# Side-chain edits in a minibinder for an Aeromonas PilZ domain-containing protein

The target is a PilZ domain-containing protein from Aeromonas.

Target sequence: MSTSEQSEPVGQEKSRYDPALPTGYDWRRHRRFILSGGGYKAQCSRRNWFLELLNPIPYVVVRDIAIGGIGILGAMRLKEGDELVIASPSGEMLRGLVVRSQPDPLFPKLYRTGIRLHRYPTAELFARWQSYIQPQDKADFDHECQVLKQVRGA

Starting binder sequence: MSERLRRQIDGLNQRELRGFIRSVRRQLRTTEEYLREFTSPSDAAVREMLEHMARDLREILARWAAKADA

Predicted complex (target, then binder):
Amino acid sequence: MSTSEQSEPVGQEKSRYDPALPTGYDWRRHRRFILSGGGYKAQCSRRNWFLELLNPIPYVVVRDIAIGGIGILGAMRLKEGDELVIASPSGEMLRGLVVRSQPDPLFPKLYRTGIRLHRYPTAELFARWQSYIQPQDKADFDHECQVLKQVRGA
Amino acid sequence: MSERLRRQIDGLNQRELRGFIRSVRRQLRTTEEYLREFTSPSDAAVREMLEHMARDLREILARWAAKADA
């Protein structure tokens, strides 16, 4: 029973998939899954009361997901650096940081916003999206769940 | 509508309240325009979001528009 090989597999793996996303990490590098049925309506909470007065309605449509990010459609253009809390399909709350917000091509008075998650979700939480994953994407989705188990130890 | 939002609206002075209610009216008009335009079943999540928004915007107007207009 040998002590493990000492290349930096754990340290690199941990720093690459650390639950806290590293500064400058591009959330677009993760495999993204466009949700079936156009996604789902989710409650969205914002930390800044000023944003609540500008857009008092706390709902978005979650359109796509990745292990490091969420894509939403909402009524308010958000700014890079805004912080949001967004509900999963089963109501768990995910915290993230806005990285981009622009008019949606199909709904031009609504905004498509990309959100980088503060932490990688657990594999159990991420699996809650399985019913929204398109059939052709299910194998890739299962792979991403395995990645999360390795990163988070679950 | 959240109790936190209600307290925020109640705390606005008259000028702030008028500006806020103008914004609510604009948002409701836009929301209602979208509801008339997007009726496909594939739009169901967006429609549900818009319907919820419209109900909440109308509630805000029902509660504060008269005060704003005074």

Every structure and outcome here comes from computational prediction, and none has been confirmed by experiment.

## Contacts along the binder's three helices

With R4I+Q8Y+F38N+E48W, the binder may well bind far less avidly than the starting design, which serves as the first incumbent. In that design, binder R4 and Q8 lie against target W49, and binder F38 rests on target F107. Salt bridges join binder R4 to target E52 and binder E48 to target K41. The variant has no reliable pose, so its contacts are unknown, but removing these charges along with an aromatic ring plausibly costs both electrostatic attraction and nonpolar packing.

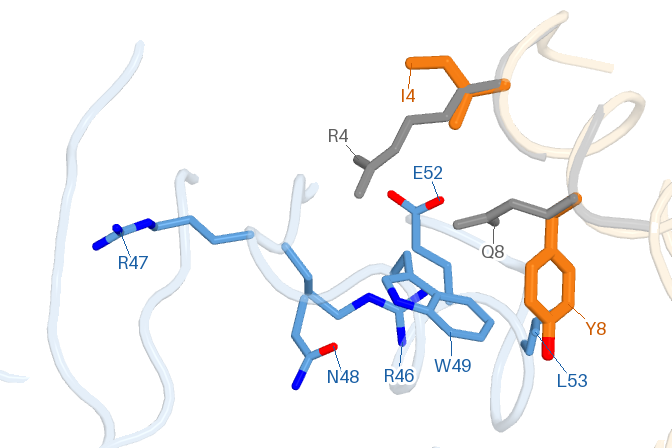
R4I+Q8Y is laid onto the incumbent's pose near target W49, E52 and L53, with old side chains gray, new ones orange and target residues blue. In every panel, a dashed line is a polar contact in that particular model; only those that persist from model to model count as bonds in the text.

The L12F+A45L+D56L variant looks, in prediction, like a far worse binder than the incumbent. Before the edits, binder L12 touches target L53, A45 sits against target Y40 and V61, and D56 meets target I57. The variant cannot be placed with confidence. Leucine may be too large for the space alanine occupies against the target's strands, although the other edits could equally be responsible.

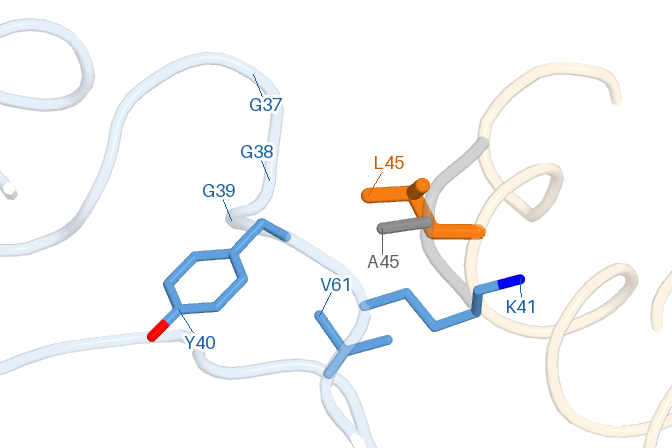
A45L is shown with target G39, Y40, K41 and V61.

When I9V+F20W+E33V is modeled, the complex is destabilized. In the incumbent, binder F20 leans on target L53, which binder I9 only grazes, and binder E33 has no lasting partner. A bulkier ring at position 20 might fit poorly beside that leucine, but the new pose is too uncertain to tell.

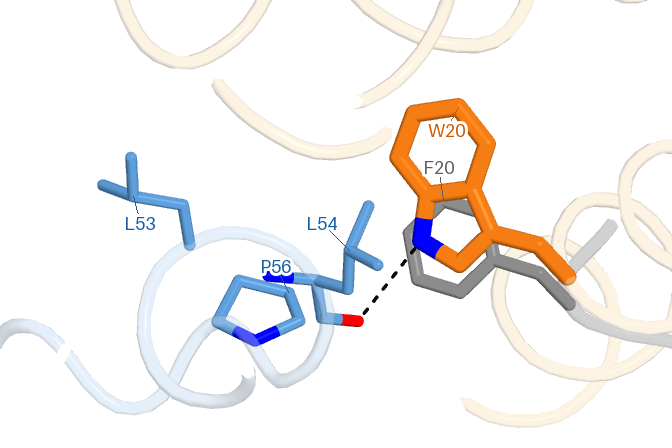
F20W is shown with target L53, L54 and P56.

Engineered into the incumbent, E33W+H52E+L57I is predicted to loosen binding. Binder H52 had hydrogen-bonded to target K41 and Y59, while binder L57 lay against target I57. Glutamate might seem a natural partner for the lysine, yet this combination yields no dependable pose, and its effect cannot be separated from those of the tryptophan and isoleucine.

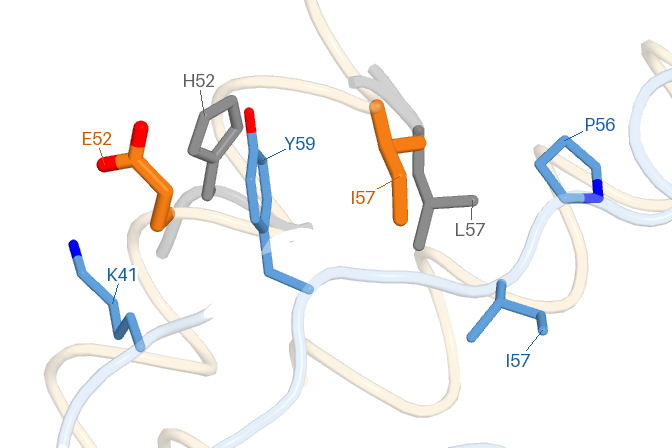
H52E+L57I is shown with target K41, P56, I57 and Y59.

With Q27S+V46F+M49W, the binder is expected to bind much less avidly, so the starting design remains the incumbent. There, binder Q27 hydrogen-bonds to the backbone of target L54, V46 touches target F107, and M49 spreads across target K41, Y59, V60 and V61. No convincing pose emerges for the variant. Serine may be too short to keep the hydrogen bond, and rigid rings may not fit where valine and flexible methionine do.

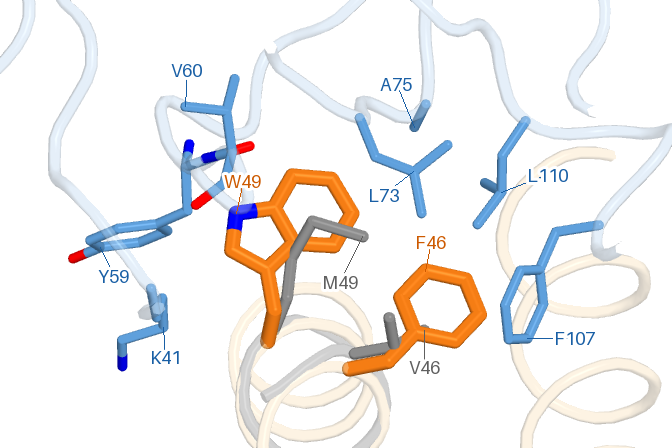
V46F+M49W is laid onto the incumbent's pose near target K41, Y59, V60 and F107.

## The strand surface at target K41 and Y59, and its flanks

The H52S variant looks like a far better binder than the incumbent in the prediction, and it is carried forward. Serine keeps the hydrogen bond to target K41 and the contact with target Y59, giving up histidine's hydrogen bond to that tyrosine. Binder D56 now also lies against target Y59. Because the edit is made alone, the gain belongs to it. A reasonable inference is that a small polar side chain lets helix 3 settle against the strands while still satisfying the lysine.

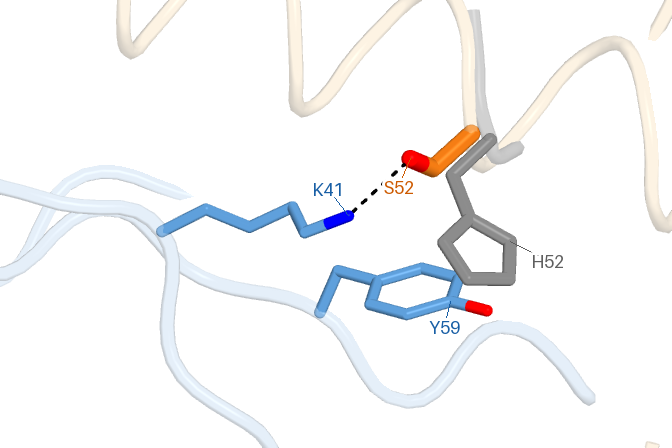
H52S is shown with target K41 and Y59.

Modeling R4E+Q8S+F38L on this new incumbent destabilizes the complex. Binder position 4 loses its salt bridge to target E52 and finds no other steady partner. Binder S8 only brushes target W49 and L53, which glutamine had covered, while L38 maintains contact with target F107. The contacts suggest a weaker hold by helix 1, through charge reversal and a shortened side chain.

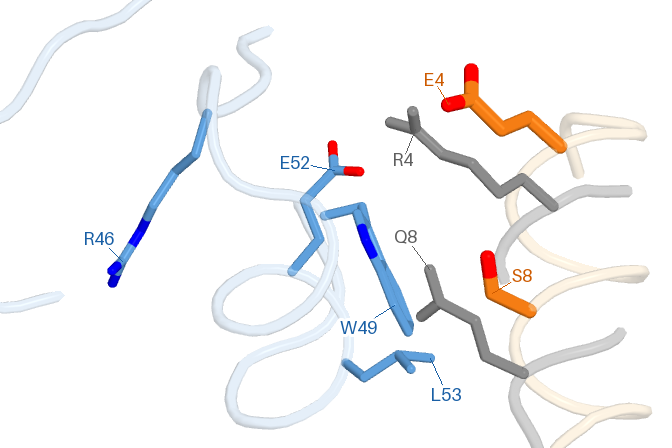
R4E+Q8S is shown with target W49, E52 and L53.

Introduced into the incumbent, F20L+F38Y+D43Y+E48W greatly loosens predicted binding. Binder F20 had rested on target L53 and P56, and binder F38 and D43 on target F107. Binder D43 and E48 also formed salt bridges with target R63 and K41, respectively. Exchanging these acids for large aromatic residues removes their charge and may add crowding, although there is no trustworthy pose to confirm this.

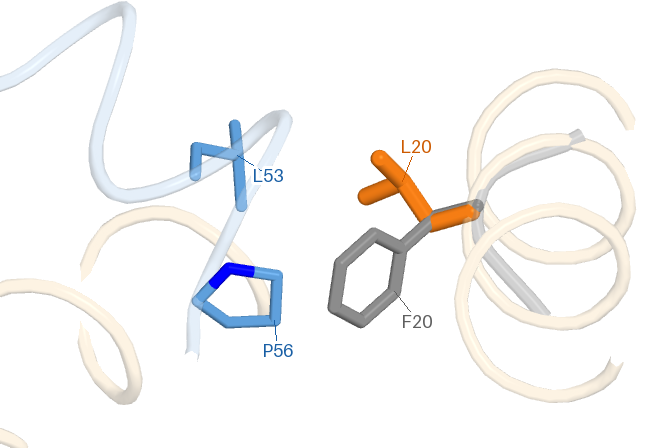
F20L is laid onto the incumbent's pose beside target L53 and P56.

With T30Q, the binder is expected to bind much as before, and the edit is not retained. Binder T30 only skims target K109, and glutamine makes no persistent contact. Elsewhere, binder S52 gains packing against target K41, while binder L5 and F20 leave target P56 and binder M53 leaves target I57. These rearrangements apparently have little net effect.

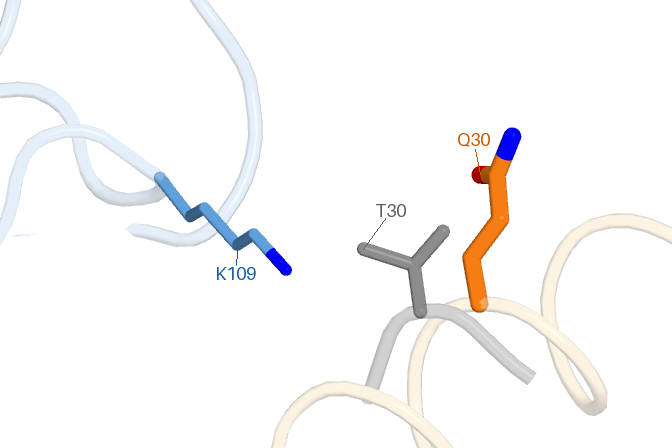
T30Q is shown with target K109.

## Nonpolar surfaces around target L53, I57 and F107

The T30K+M49S+M53V+L57V variant is computed to be a far worse binder than the incumbent. Binder M49 had reached target Y59, V60, V61, G74 and L110, with M53 on target I57 and A75, and L57 also on target I57. The variant's placement is unresolved. Shortening these helix 3 side chains probably strips away much of the buried nonpolar surface, and the new lysine may be unwelcome near target K109.

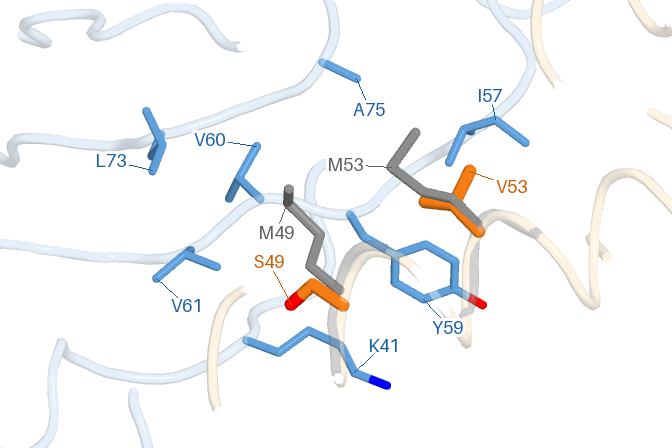
M49S+M53V is laid onto the incumbent's pose near target I57, Y59, V60, V61 and A75.

When S23Y+F38L+V46W is modeled, the complex is strongly destabilized. In the incumbent, binder S23 has no regular contact, while binder F38 and V46 both meet target F107. No reliable pose is available for the variant. As with V46F, a large ring at position 46 accompanies a large loss, which suggests limited room, but neither substitution is tested alone.

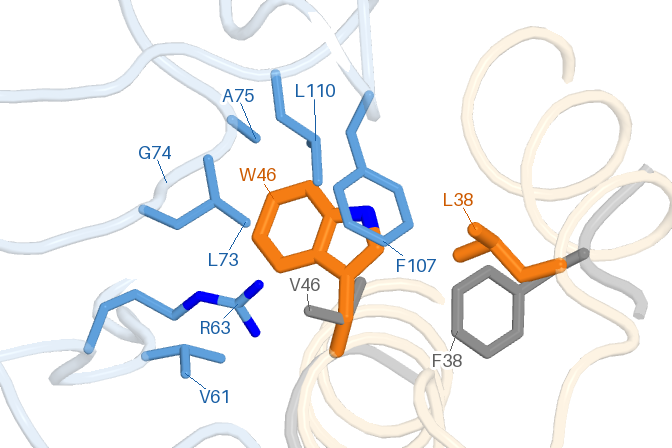
F38L+V46W is laid onto the incumbent's pose near target V61, L73, F107 and L110.

Built into the incumbent, L5K+F20L+E37D+L57V is predicted to loosen binding severely. Binder position 5 moves from target P56 to target E52 and L53, forming a salt bridge with the glutamate, and binder D37 pairs with target K109. Binder position 20 trades target L53 and P56 for L54. Meanwhile, binder V57 and M53 are out of contact with target I57, I60 leaves target P56, and binder R4 loses its salt bridge. The new charge pairs apparently cannot make up for the lost packing.

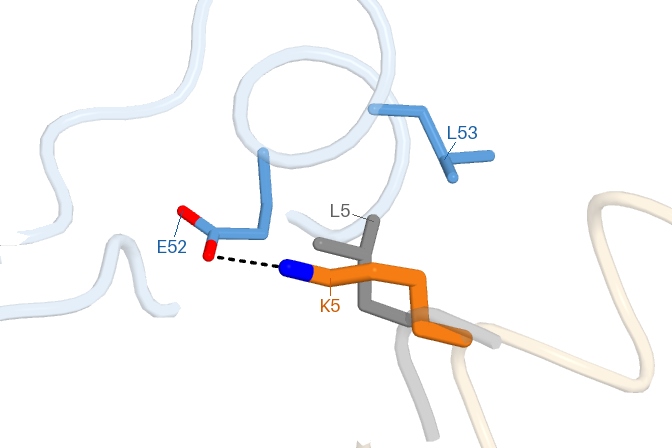
L5K is shown with target E52 and L53, with the old binder laid onto the new pose.

With Q8M+F38A+L57F, the binder is predicted to bind more avidly, and this variant becomes the incumbent. Binder M8 lies on target L53, where glutamine had touched both it and target W49. Binder A38 still meets target F107, and F57 stays on target I57. New packing joins binder T30, Y34 and A45 to target K109, P108 and G39, respectively. Binder E48 loses its salt bridge, and binder F20 and D56 stop packing against target P56 and Y59, respectively. Methionine may suit the leucine surface, and alanine may let the target loop come closer, but no edit can be credited individually.

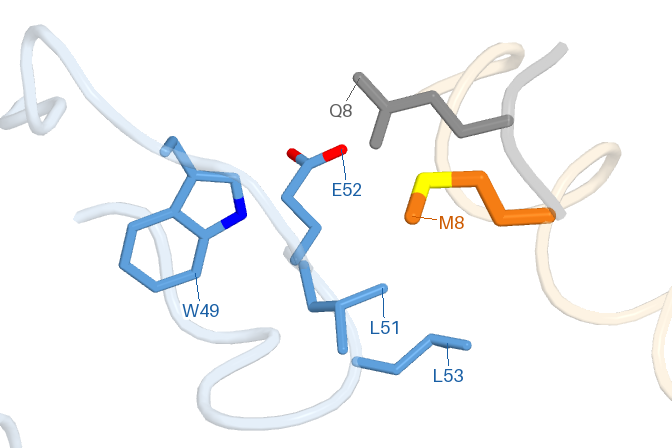
Q8M is shown with target W49, L51, E52 and L53.

The M53W variant looks like a worse binder than the incumbent when modeled. Binder M53 had touched target I57 and Y59, with a backbone hydrogen bond to the latter. Tryptophan bonds to the backbone of target Y59 and extends to target G74, A75 and L110, but leaves I57. Although some contacts return elsewhere, binder Y34, V46 and M49 lose target P108, L73 and G74, respectively. The large ring seems to gain its own contacts at its neighbors' expense.

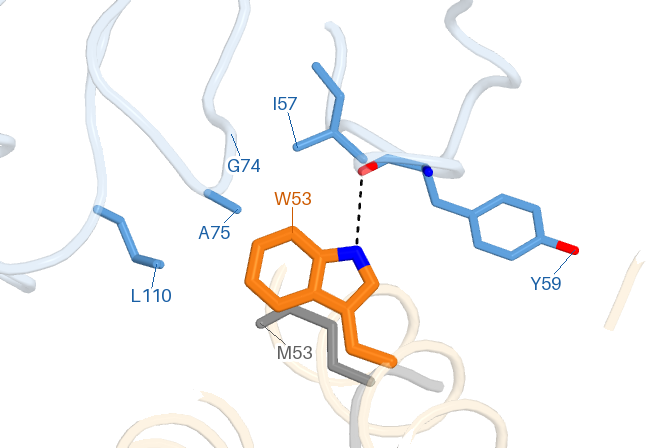
M53W is shown with target I57, Y59, G74, A75 and L110.

Modeling D43A destabilizes the complex greatly. Binder D43, a loop residue, has no stable target contact in this incumbent, whereas alanine touches target F107 and the pose shifts. Binder E37 gains a salt bridge to target K109, but binder R4, L5 and T30 lose their contacts with target E52, P56 and K109, respectively. Aspartate often stabilizes turns and helix starts, so it may support the binder's shape here, a role that the contacts cannot establish.

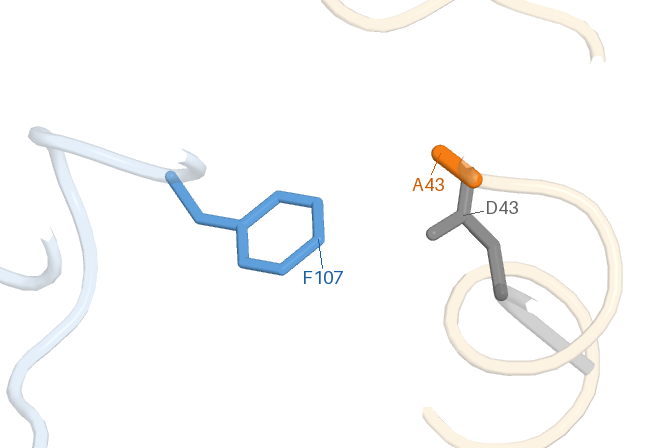
D43A is shown with target F107.

Engineered into the incumbent, M8Y loosens predicted binding. Both side chains lie against target L53, so the local contact does not explain the result. Farther away, binder S52 and M53 lose their backbone hydrogen bonds to target Y59, even as binder E48 regains its salt bridge. The rigid ring may alter how the whole binder sits.

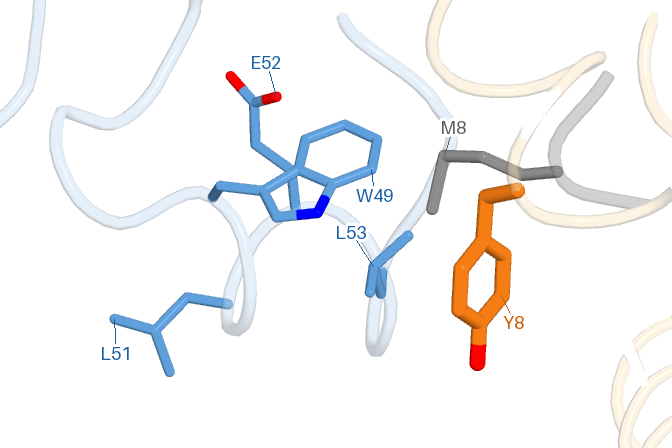
M8Y is shown with target W49, L51, E52 and L53.

## Helix 2 and the target loop from L106 to L110

With Y34F+V46L+D56W, the binder may well bind far less avidly, according to the prediction. Binder Y34 had lain along target F107 through L110 and hydrogen-bonded to the backbone of target K109. Phenylalanine, lacking the hydroxyl, keeps only the packing against target K109 and L110. Binder position 46 moves from target L73 to F107, and position 56 exchanges a hydrogen bond to target Y59 for contact with target P56 and P58. The added nonpolar surface seems a poor substitute for these directional bonds.

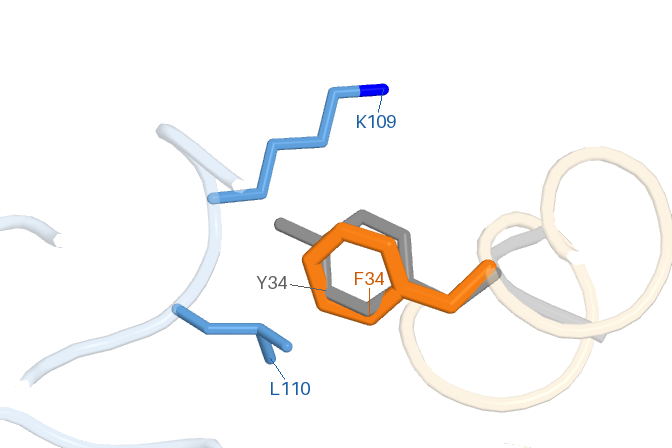
Y34F is shown with target K109 and L110, with the old binder laid onto the new pose.

The Y34V+A44N+E48W+S52Y variant is predicted to be a far worse binder than the incumbent. Binder V34 retains much of the loop packing but loses target P108 and the backbone bond to target K109. Binder Y52 touches target K41 and Y59 without serine's hydrogen bonds, while positions 44 and 48 make little contact before or after. The lost hydrogen bonds are a plausible cause, and the result fits a preference for a small residue at position 52.

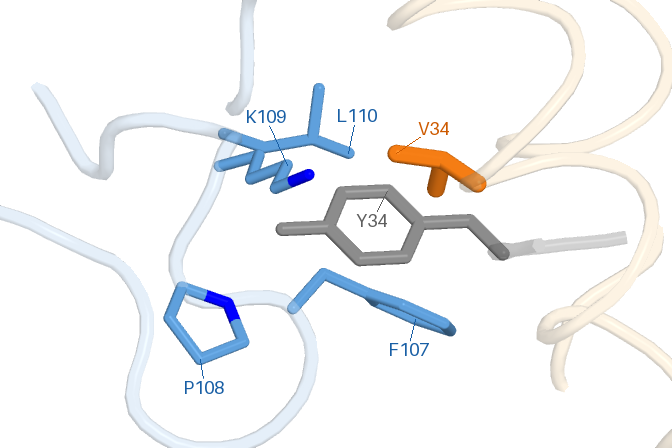
Y34V is shown with target F107, P108, K109 and L110.

When Y34N+E37M+F57L+I60M is modeled, the complex is stabilized, and the edits are kept. Binder N34 touches target F107 and hydrogen-bonds to the backbone of target P108 in place of K109. Binder M37 covers target F107 and P108, where glutamate had only grazed the loop. Position 57 returns to leucine, still against target I57, and M60 reaches target P56, which isoleucine did not steadily contact in the incumbent. Unlike phenylalanine or valine, asparagine preserves a bond to the loop backbone. That bond and the methionine packing may together explain the gain.

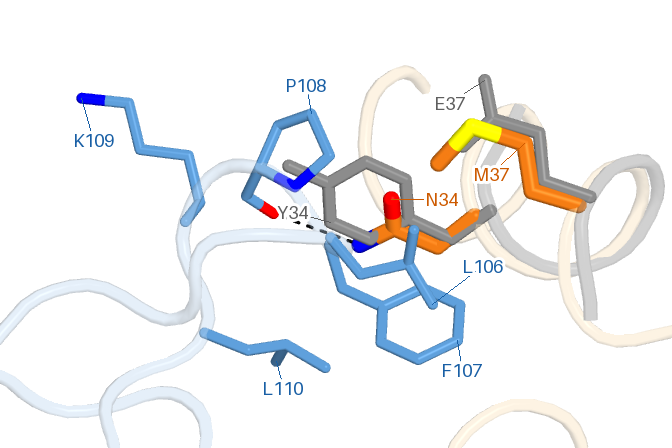
Y34N+E37M is shown with target L106, F107, P108 and K109.

## The interface as a whole

This last variant is the best of the series and is predicted to bind far better than the starting design, from which it differs by Q8M+Y34N+E37M+F38A+H52S+I60M.

Final binder sequence: MSERLRRMIDGLNQRELRGFIRSVRRQLRTTEENLRMATSPSDAAVREMLESMARDLREMLARWAAKADA

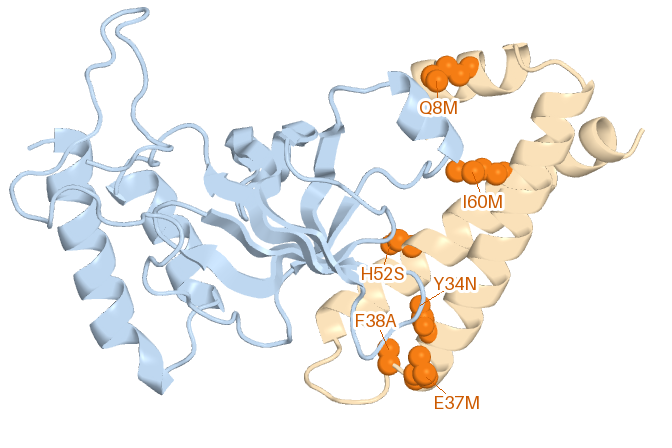
The whole final complex is shown with the target pale blue, the binder pale orange and the side chains that differ from the start as orange spheres.

The predictions favor a binder whose helix 3 fits closely against the target's strands. The clearest preference is for a small hydrogen-bonding residue, serine, at binder position 52, facing target K41 and Y59. Around it, the favored design has alanine at 45 against target G37 through Y40, valine at 46, flexible methionines at 49 and 53, and aspartate at 56 bonded to target Y59. Nonpolar residues at binder positions 57 and 60 cover target I57 and P56.

On the flanks, the predictions favor methionine at binder position 8 against target W49, F50 and L53, with binder F20 also on L53 and binder R4 paired with target E52. At the target loop around F107, they favor a backbone hydrogen bond from binder position 34, with methionine at 37 and alanine at 38, although this evidence comes from combined edits.

They disfavor tryptophan at binder position 53, tyrosine at 8 and alanine in place of D43, each tested alone. Less directly, they argue against bulky replacements at positions 45, 46, 48, 49 and 52, against shortening the nonpolar side chains of helix 3, and against gaining salt bridges at the cost of close packing.